# Side-chain changes in a nanobody against thioredoxin-dependent peroxiredoxin

Target, thioredoxin-dependent peroxiredoxin: MIASGSQAPSFSLPGTDGNSIGRYDLSEYTEKGTVVLLFYPFDFSPVCTAELCGFRDSEWLTFTPDLDVFGVSTDSAFAHRTFIQQNDLPFPLLSDRDGRVSEQYGVLYEELEGHPNVSKRAVFVIDDDRTVQYAWEADEYTIDPDIDEVHRAVEELASVEV

Starting nanobody: EVQLVESGGGVVQPGRSLRLSCAASGFKLSNAWMHWVRQAPGKGLEWIGYISESGYLRYNPSLKSLVTISRDDSTNTLYLQMNSLRAEDTAIYYCAKEGGEDDEEDDDEFFDYWGKGTLVTVSS

Modelled complex:
Amino acid sequence: MIASGSQAPSFSLPGTDGNSIGRYDLSEYTEKGTVVLLFYPFDFSPVCTAELCGFRDSEWLTFTPDLDVFGVSTDSAFAHRTFIQQNDLPFPLLSDRDGRVSEQYGVLYEELEGHPNVSKRAVFVIDDDRTVQYAWEADEYTIDPDIDEVHRAVEELASVEV
Amino acid sequence: EVQLVESGGGVVQPGRSLRLSCAASGFKLSNAWMHWVRQAPGKGLEWIGYISESGYLRYNPSLKSLVTISRDDSTNTLYLQMNSLRAEDTAIYYCAKEGGEDDEEDDDEFFDYWGKGTLVTVSS
């Protein structure tokens, strides 16, 4: 896993906001402010659903200025669109189909439960200089991130503007 | 030119099975990631599953026990087998090809290719 203080690898991935499939370039969003990347193993799994819905239900996502959140997995953007629609997710999901971006971030399983190229459960908070300010990886793929911890990392970046 | 033509839809009684076909032209199925997607009246798109270029299969877990995706490379045809159909399976069923390395990266949009769909009506 890449460490806090490292520069976040750049990428351009297909993804969806739940309506259309398009491409998402990390540097375009870090130019605007803070980016949170939520790497996770599988669309539709109970643990991944609980994680992403937990972030969806977090009020600070709505009230934090210049914040973009993206989920990342090796699922197809077609699966992502259904997953967003079924759970009313308010942030795009990105498709790292070949696992290359997950590998660059150091959060790739080469195989998990018989599936090749699966993203580990991890969270990165990236500032407007594309520097990682918070990095977390689950000890086991079934352990969800601490959303309050992620919130605090985001608030530290936003407090500079206040 | 990429073309996808779905067929095999129609009216079917609950509990029956149905096999949909998707005839592909302009590319080989063995070089593409192919999806089945459906849209019930008044609902959003529901992803059913895919078959990768190498033949790897993945399904929406809510449908996994009800559907099977396969392809015949010799006829360049994709299939969706559906079993134990219910009224809630009434939908337009589409096959779709992922836009791949052949698409221009300079565009802000990810291009994908869809058939026109085939209507399945499950009615008693």

The site included the target's helical residues Phe78, Ala79 and Thr82, loops carrying Phe42, Phe44, Asp75, Ser76, Arg97 and His115, and a strand patch around Pro14, Ile21 and Gly22. The binder met it with its framework and its three variable loops, CDR1 to CDR3. Numbering is sequential along each chain rather than by an antibody scheme. All structures and binding outcomes were computed, and none was measured.

## Histidine 35 to phenylalanine

The binder's His35, in CDR1, rested against target Phe78. The call for phenylalanine here was that predicted binding went down.

The variant could not be placed confidently, so its contacts were unknown. The larger, nonpolar ring may have fitted poorly. The starting sequence remained the working design.

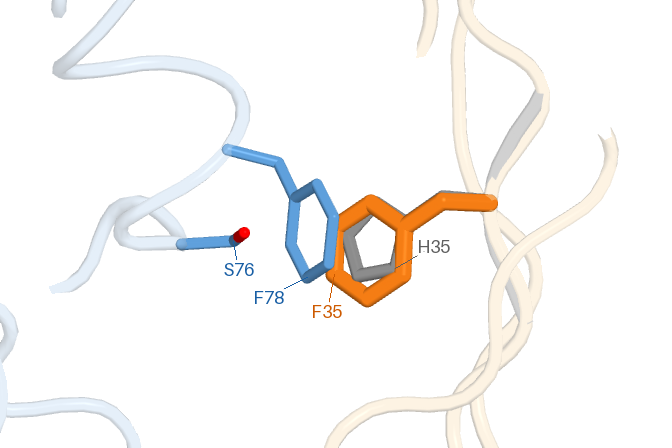
Histidine 35 to phenylalanine, laid onto the earlier pose, with the old side chain gray, the new one orange, and target Ser76 and Phe78 blue. The close-ups each come from a single predicted structure, whose polar contacts are dashed; only those that persist from model to model count as bonds in the text.

## Aspartate 112 to phenylalanine

Asp112, in CDR3, also lay against target Phe78. The predicted outcome was a gain of affinity, and the change was carried forward.

Phe112 kept that contact, and an aromatic ring probably suited its nonpolar neighbor better than a carboxylate had. The pose also shifted: binder Trp33 reached target Ser76 and binder Asn60 hydrogen-bonded to target Gln86, while some contacts with target Arg81 and Pro116 lapsed.

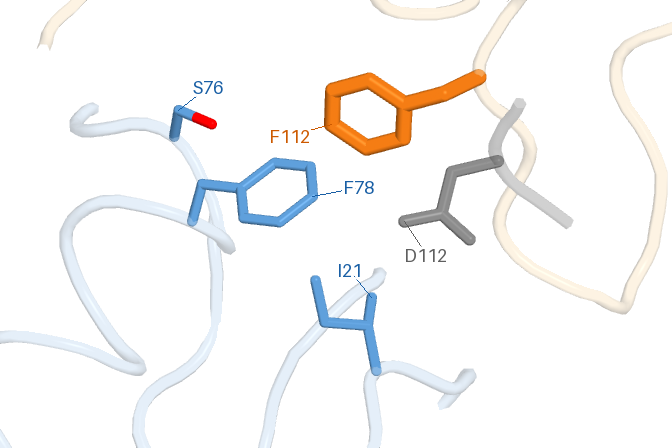
Aspartate 112 to phenylalanine, with target Ile21, Ser76 and Phe78.

## Arginine 58 to tyrosine

Arg58, in CDR2, leaned on target Phe42 and formed a salt bridge with target Asp75. Our model suggested that tyrosine greatly hindered recognition of the target.

No reliable pose emerged. The change removed a charge, but the trouble may instead have been fitting a broad, rigid ring where a flexible chain had been.

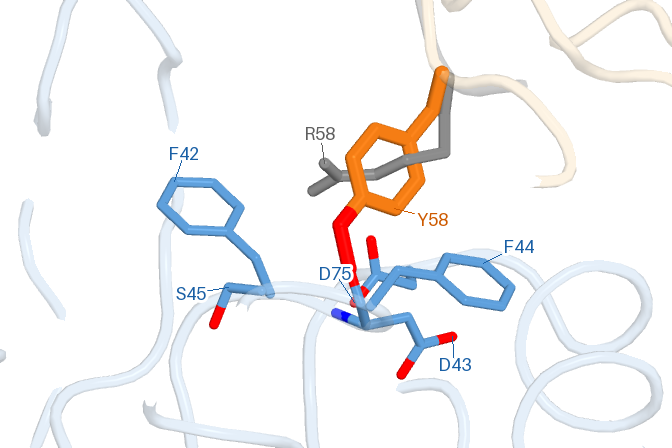
Arginine 58 to tyrosine, with target Phe42, Phe44 and Asp75.

## Serine 54 to aspartate and glycine 99 to valine

Ser54, in CDR2, grazed target Pro116, and Gly99, in CDR3, made a backbone hydrogen bond to target Arg97. The pair left the binder's predicted hold much tighter and entered the working design.

Both positions kept their contacts. Elsewhere, binder Glu53 gained a salt bridge with target Arg97, Tyr56 settled on target Pro116, and Asp108 made a backbone hydrogen bond to target Arg23. Binder Phe110 left target Pro14 and Ile21. Valine may have restricted CDR3 to a useful shape, but neither change was tested alone.

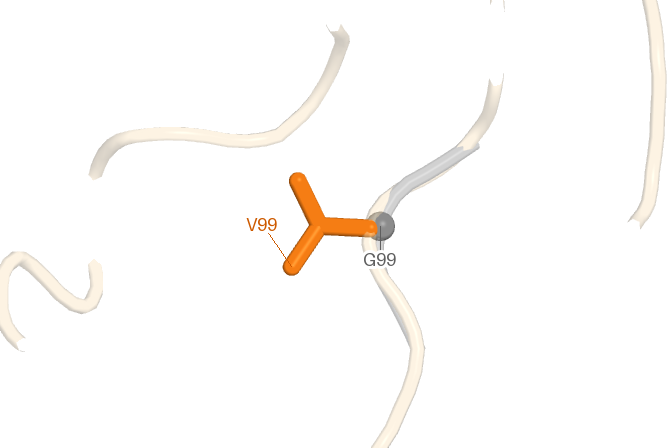
Glycine 99 to valine, with no target residue close enough to draw.

## Arginine 58 to tyrosine and glutamate 105 to valine

Arg58 still met target Phe42 and Asp75, while Glu105, in CDR3, had no lasting contact. The call was that predicted binding fell steeply.

Tyr58 traded those partners for packing and a hydrogen bond with target His115, and Val105 found no partner. Since tyrosine had also fared badly alone, it was the likelier cause.

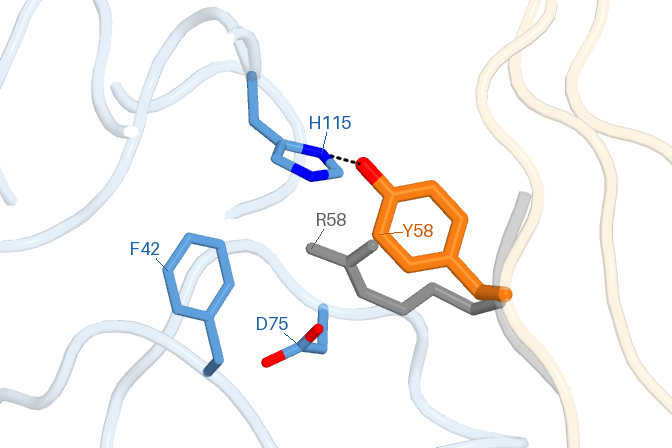
Arginine 58 to tyrosine, with target Phe42, Asp75 and His115.

## Phenylalanine 112 to aspartate

In the working design, Phe112 lay against both Ile21 and Phe78 of the target. The predicted outcome of restoring aspartate was a large loss of affinity.

Asp112 reached only Phe78. Binder Val37 lost target Phe78 and Asp108 lost target Arg23, and a new salt bridge from binder Glu101 to target Arg97 did not compensate. This supported the inference that position 112 needed a hydrophobic side chain.

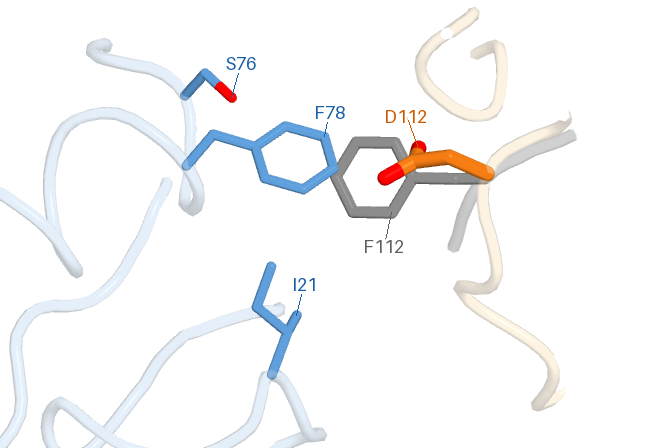
Phenylalanine 112 to aspartate, with target Ile21, Ser76 and Phe78.

## Tryptophan 33 to tyrosine

Trp33, in CDR1, covered target Ser76 and Arg97. Our model suggested that tyrosine severely hindered recognition.

The variant had no dependable pose to inspect. Tryptophan's double ring offers a broad face for an arginine to lie on, and a single ring perhaps could not span both target residues.

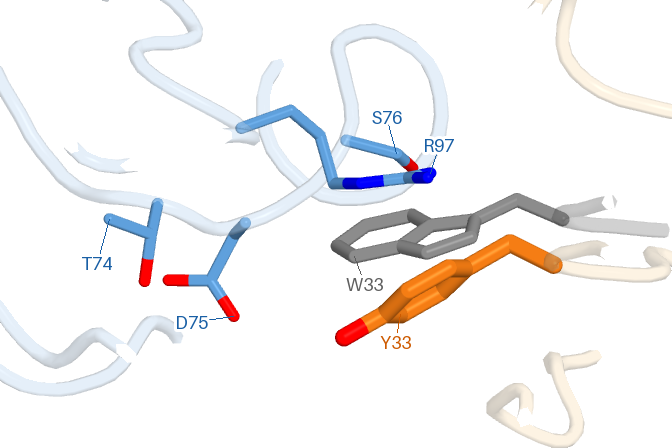
Tryptophan 33 to tyrosine, with target Thr74, Asp75, Ser76 and Arg97.

## Tyrosine 59 to phenylalanine, glutamate 109 to tryptophan and phenylalanine 111 to leucine

Tyr59, in CDR2, brushed target Phe44. In CDR3, Glu109 skimmed target Gly22 and Arg23, and Phe111 sat on target Pro14, Ile21 and Gly22. The changes left the modelled hold much looser.

Phe59 behaved like the tyrosine, and Trp109 reached target Pro14, Arg97 and Asp98. However, Leu111 made no stable contact, and binder Asp108 lost its bond to target Arg23. Removing the ring from the strand patch plausibly outweighed the new packing, though the effects were not separated.

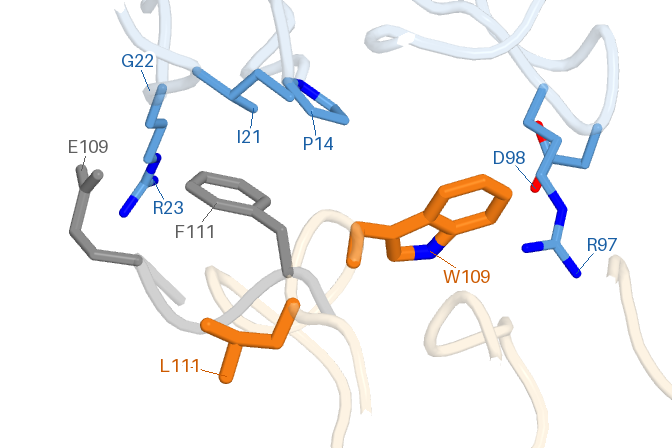
Phenylalanine 111 to leucine and glutamate 109 to tryptophan, with target Pro14, Ile21, Gly22, Arg23, Arg97 and Asp98.

## Glutamate 101 to proline

Glu101, in CDR3, sat near the like charge of target Asp98. The call for proline was that predicted binding stayed about flat, and the change was not kept.

Pro101 rested on target Arg97, but binder Val99 lost its backbone bond to that residue. Relief of repulsion and loss of the bond may have roughly cancelled.

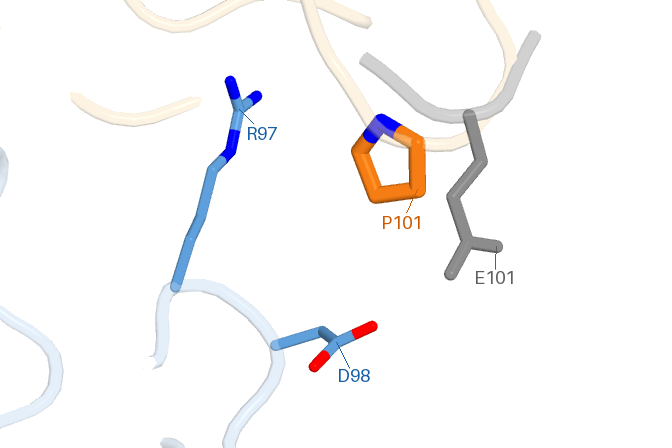
Glutamate 101 to proline, with target Arg97 and Asp98.

## Glutamate 53 to lysine, tyrosine 56 to phenylalanine and phenylalanine 111 to tyrosine

In CDR2, Glu53 paired with target Arg97, while Tyr56 lay along target Gly114, His115 and Pro116 and hydrogen-bonded to the Gly114 backbone. Binder Phe111 covered the strand patch. The predicted outcome was a large loss of affinity.

Lys53 had no steady partner, and Phe56, lacking the hydroxyl, kept only target His115. Tyr111 preserved the patch contacts. Binder Arg58 gained a bond to the backbone of target Asp43, but several contacts with target Ser76 disappeared. The CDR2 changes seemed the likelier cause.

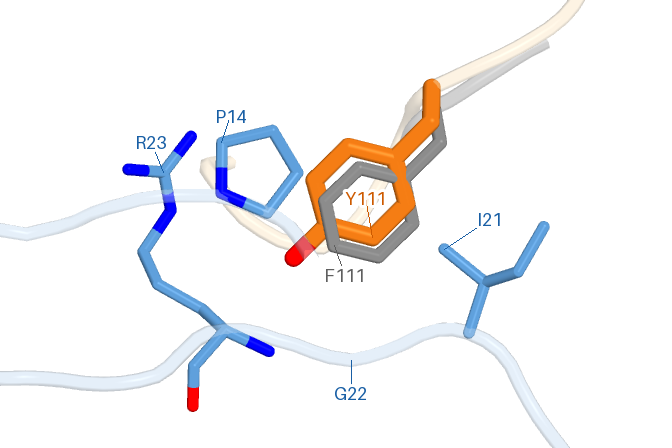
Phenylalanine 111 to tyrosine, with target Pro14, Ile21, Gly22 and Arg23.

## Glutamate 109 to aspartate and phenylalanine 111 to isoleucine

Glu109 lightly touched target Gly22 and Arg23, beside binder Phe111 on the strand patch. Our model suggested that the pair hindered recognition.

Asp109 lost steady contact. Ile111 still met target Pro14, Ile21 and Gly22, yet binder Asp108 again lost its bond to target Arg23. A branched side chain may have supported this stretch of loop less well than a flat ring, although the shorter acid could also have contributed.

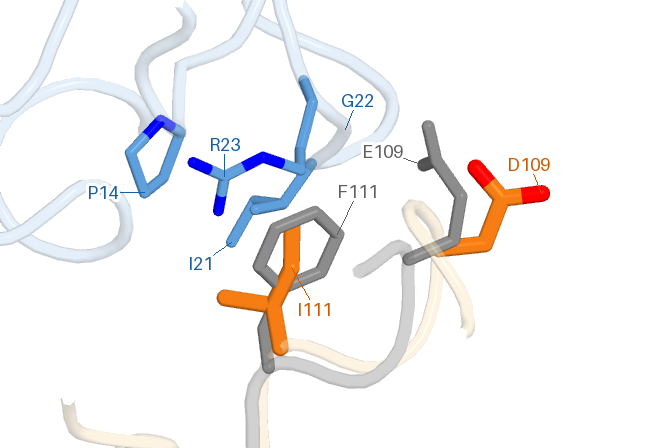
Phenylalanine 111 to isoleucine and glutamate 109 to aspartate, with target Pro14, Ile21, Gly22 and Arg23.

## Glutamate 53 to lysine, aspartate 54 to lysine and arginine 58 to tyrosine

Within CDR2, Glu53 bridged to target Arg97, Asp54 grazed target Pro116, and Arg58 met target Phe42 and Asp75. The changes left the computed hold far looser.

Neither lysine found a stable partner, and Tyr58 again turned to target His115. Binder Trp33 lost target Ser76, and Val99 lost its bond to target Arg97. Positive charge near that arginine may have compounded an already unfavorable tyrosine.

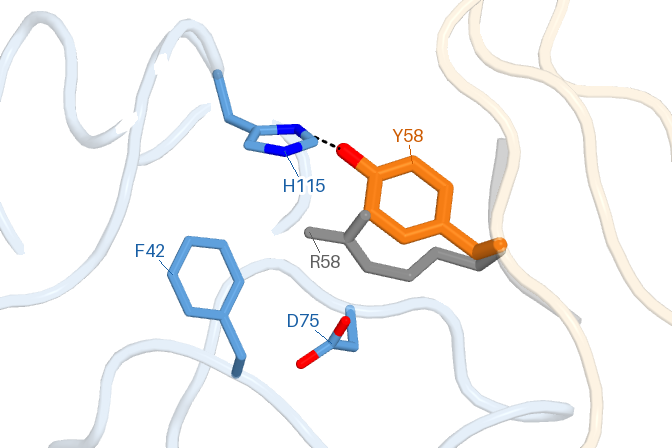
Arginine 58 to tyrosine, with target Phe42, Asp75 and His115.

## Leucine 29 to phenylalanine, asparagine 31 to aspartate and glutamate 105 to valine

Leu29 and Asn31, in CDR1, and Glu105, in CDR3, had no persistent target contacts. The call was that predicted binding went up, and all three changes joined the working design.

Only Asp31 reached the target, brushing its Arg97. Meanwhile, binder Glu53 lost its salt bridge to that arginine, and His35 lost a hydrogen bond to target Ser76. The contacts did not explain the gain.

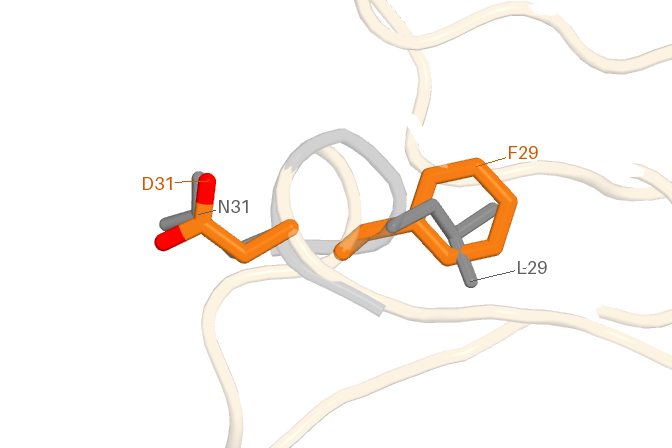
Asparagine 31 to aspartate and leucine 29 to phenylalanine, with no target residue close enough to draw.

## Aspartate 108 to tryptophan

Asp108, in CDR3, lay against target Arg23 and made a backbone hydrogen bond to it. The predicted outcome was a large loss of affinity.

Trp108 only skimmed target Ile21 and Gly22, and binder Leu45 lost its backbone bond to target Arg81. A small acid probably suited the positive Arg23 and let the backbone approach in a way the bulky ring did not.

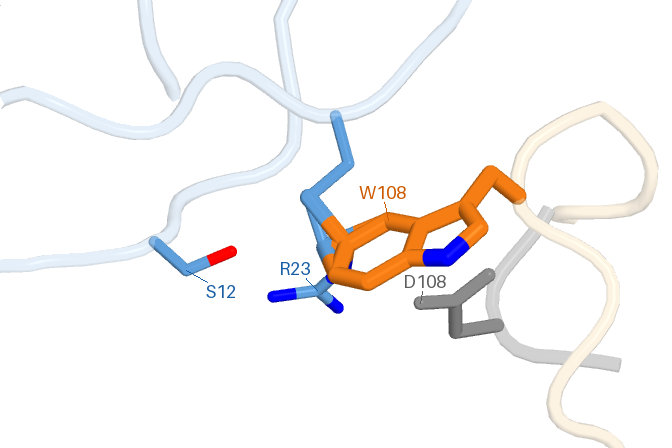
Aspartate 108 to tryptophan, with target Ser12 and Arg23.

## Histidine 35 to asparagine, glycine 100 to leucine and glutamate 109 to tyrosine

All three binder residues made glancing contacts: His35 with target Ser76 and Phe78, Gly100 with target Arg97, and Glu109 with target Ile21 through Arg23. Our model suggested that the changes strongly hindered recognition.

Asn35 and Leu100 kept their light contacts, while Tyr109 had no steady one. Contacts appeared elsewhere with target Asp75, Arg100 and Arg23, but binder Trp33 lost target Ser76. These shifts did not clearly explain so large a loss.

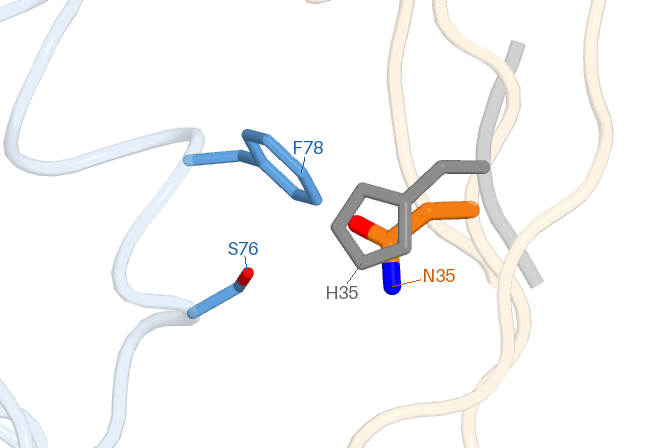
Histidine 35 to asparagine, with target Ser76 and Phe78.

## Arginine 58 to phenylalanine, glutamate 98 to isoleucine and aspartate 108 to tyrosine

Arg58 met target Phe42 and Asp75. In CDR3, Glu98 hydrogen-bonded to target Ser76, and Asp108 engaged target Arg23. The changes left the expected hold much looser.

No trustworthy pose was found. Rings at binder positions 58 and 108 had fared badly before, and isoleucine cannot make a side-chain hydrogen bond, so any of the three could have contributed.

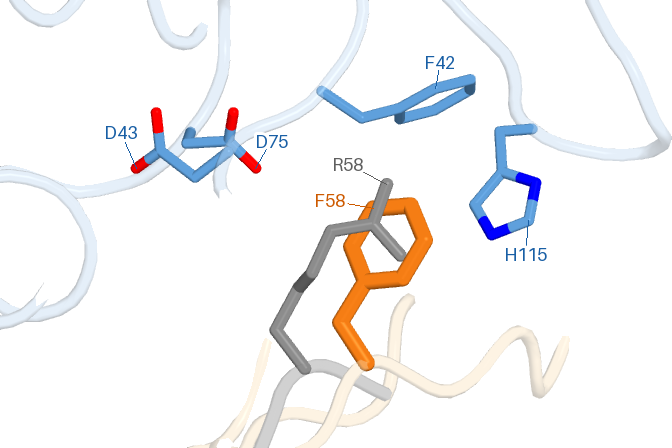
Arginine 58 to phenylalanine, with target Phe42, Asp43, Asp75 and His115.

## Tryptophan 33 to glutamine and phenylalanine 111 to glycine

Trp33 rested on target Ser76 and Arg97, and Phe111 on target Pro14, Ile21 and Gly22. The call was that predicted binding dropped sharply.

The variant's placement was uncertain. Stripping aromatic surface from two separate parts of the interface was the probable cause, with each change's share unknown.

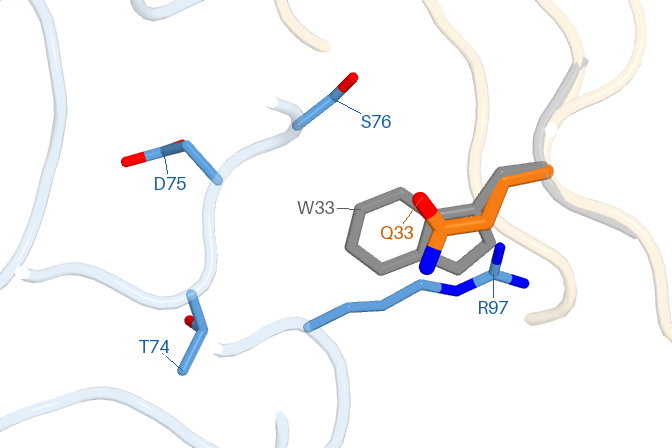
Tryptophan 33 to glutamine, laid onto the earlier pose, with target Thr74, Asp75, Ser76 and Arg97.

## Arginine 58 to serine and glutamate 109 to threonine

Arg58 touched target Phe42 and paired with target Asp75, while Glu109 skimmed target Ile21 through Arg23. The predicted outcome was essentially no change in affinity, and the working design stood.

Ser58 merely brushed target Phe44 and Ala79, Thr109 had no lasting contact, and binder Pro61 gained target Gln86. The salt bridge thus appeared dispensable here, suggesting that the earlier losses at position 58 owed more to aromatic bulk than to missing charge.

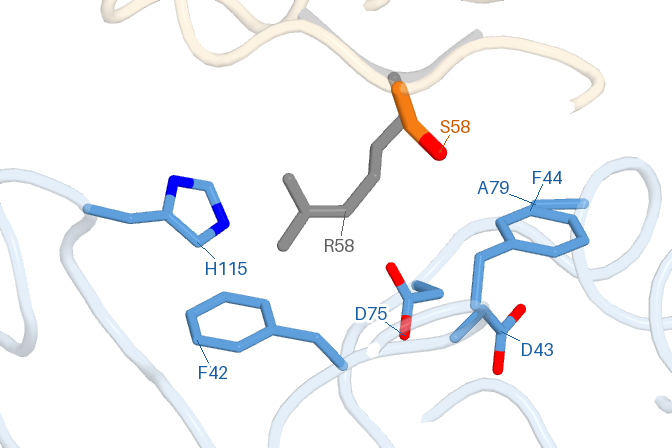
Arginine 58 to serine, with target Phe42, Phe44, Asp75 and Ala79.

## The final design and what the target favored

The best design overall: EVQLVESGGGVVQPGRSLRLSCAASGFKFSDAWMHWVRQAPGKGLEWIGYISEDGYLRYNPSLKSLVTISRDDSTNTLYLQMNSLRAEDTAIYYCAKEVGEDDEVDDDEFFFYWGKGTLVTVSS

It carried leucine 29 to phenylalanine, asparagine 31 to aspartate, serine 54 to aspartate, glycine 99 to valine, glutamate 105 to valine and aspartate 112 to phenylalanine. Its predicted binding was far better than the starting nanobody's, and its interface was modelled with confidence.

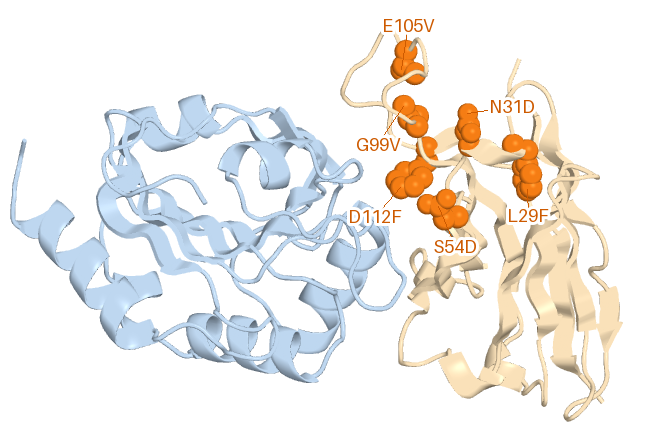
The final complex, with the target pale blue, the binder pale orange, and side chains that differ from the start as orange spheres.

The predictions favored hydrophobic cover for target Phe78, supplied by binder Phe112 and the unvaried framework residues Val37, Trp47 and Trp114. Phe112 was the only improvement isolated by a single change. They also favored tryptophan at binder position 33 against target Ser76 and Arg97, and a small acid at 108 beside target Arg23.

Less direct evidence, from combined changes, favored keeping binder Phe111 on the strand patch and the hydrogen-bonding side chains of Tyr56 and Glu98. Asp54 with Val99, and Phe29 with Asp31 and Val105, were supported only as groups.

The predictions tolerated proline at binder position 101, and serine at 58 alongside threonine at 109. They argued against aromatic rings at 58 or 108, phenylalanine at 35, aspartate at 112 and smaller residues at 33, and, less certainly, against smaller residues at 111 and lysines at 53 and 54.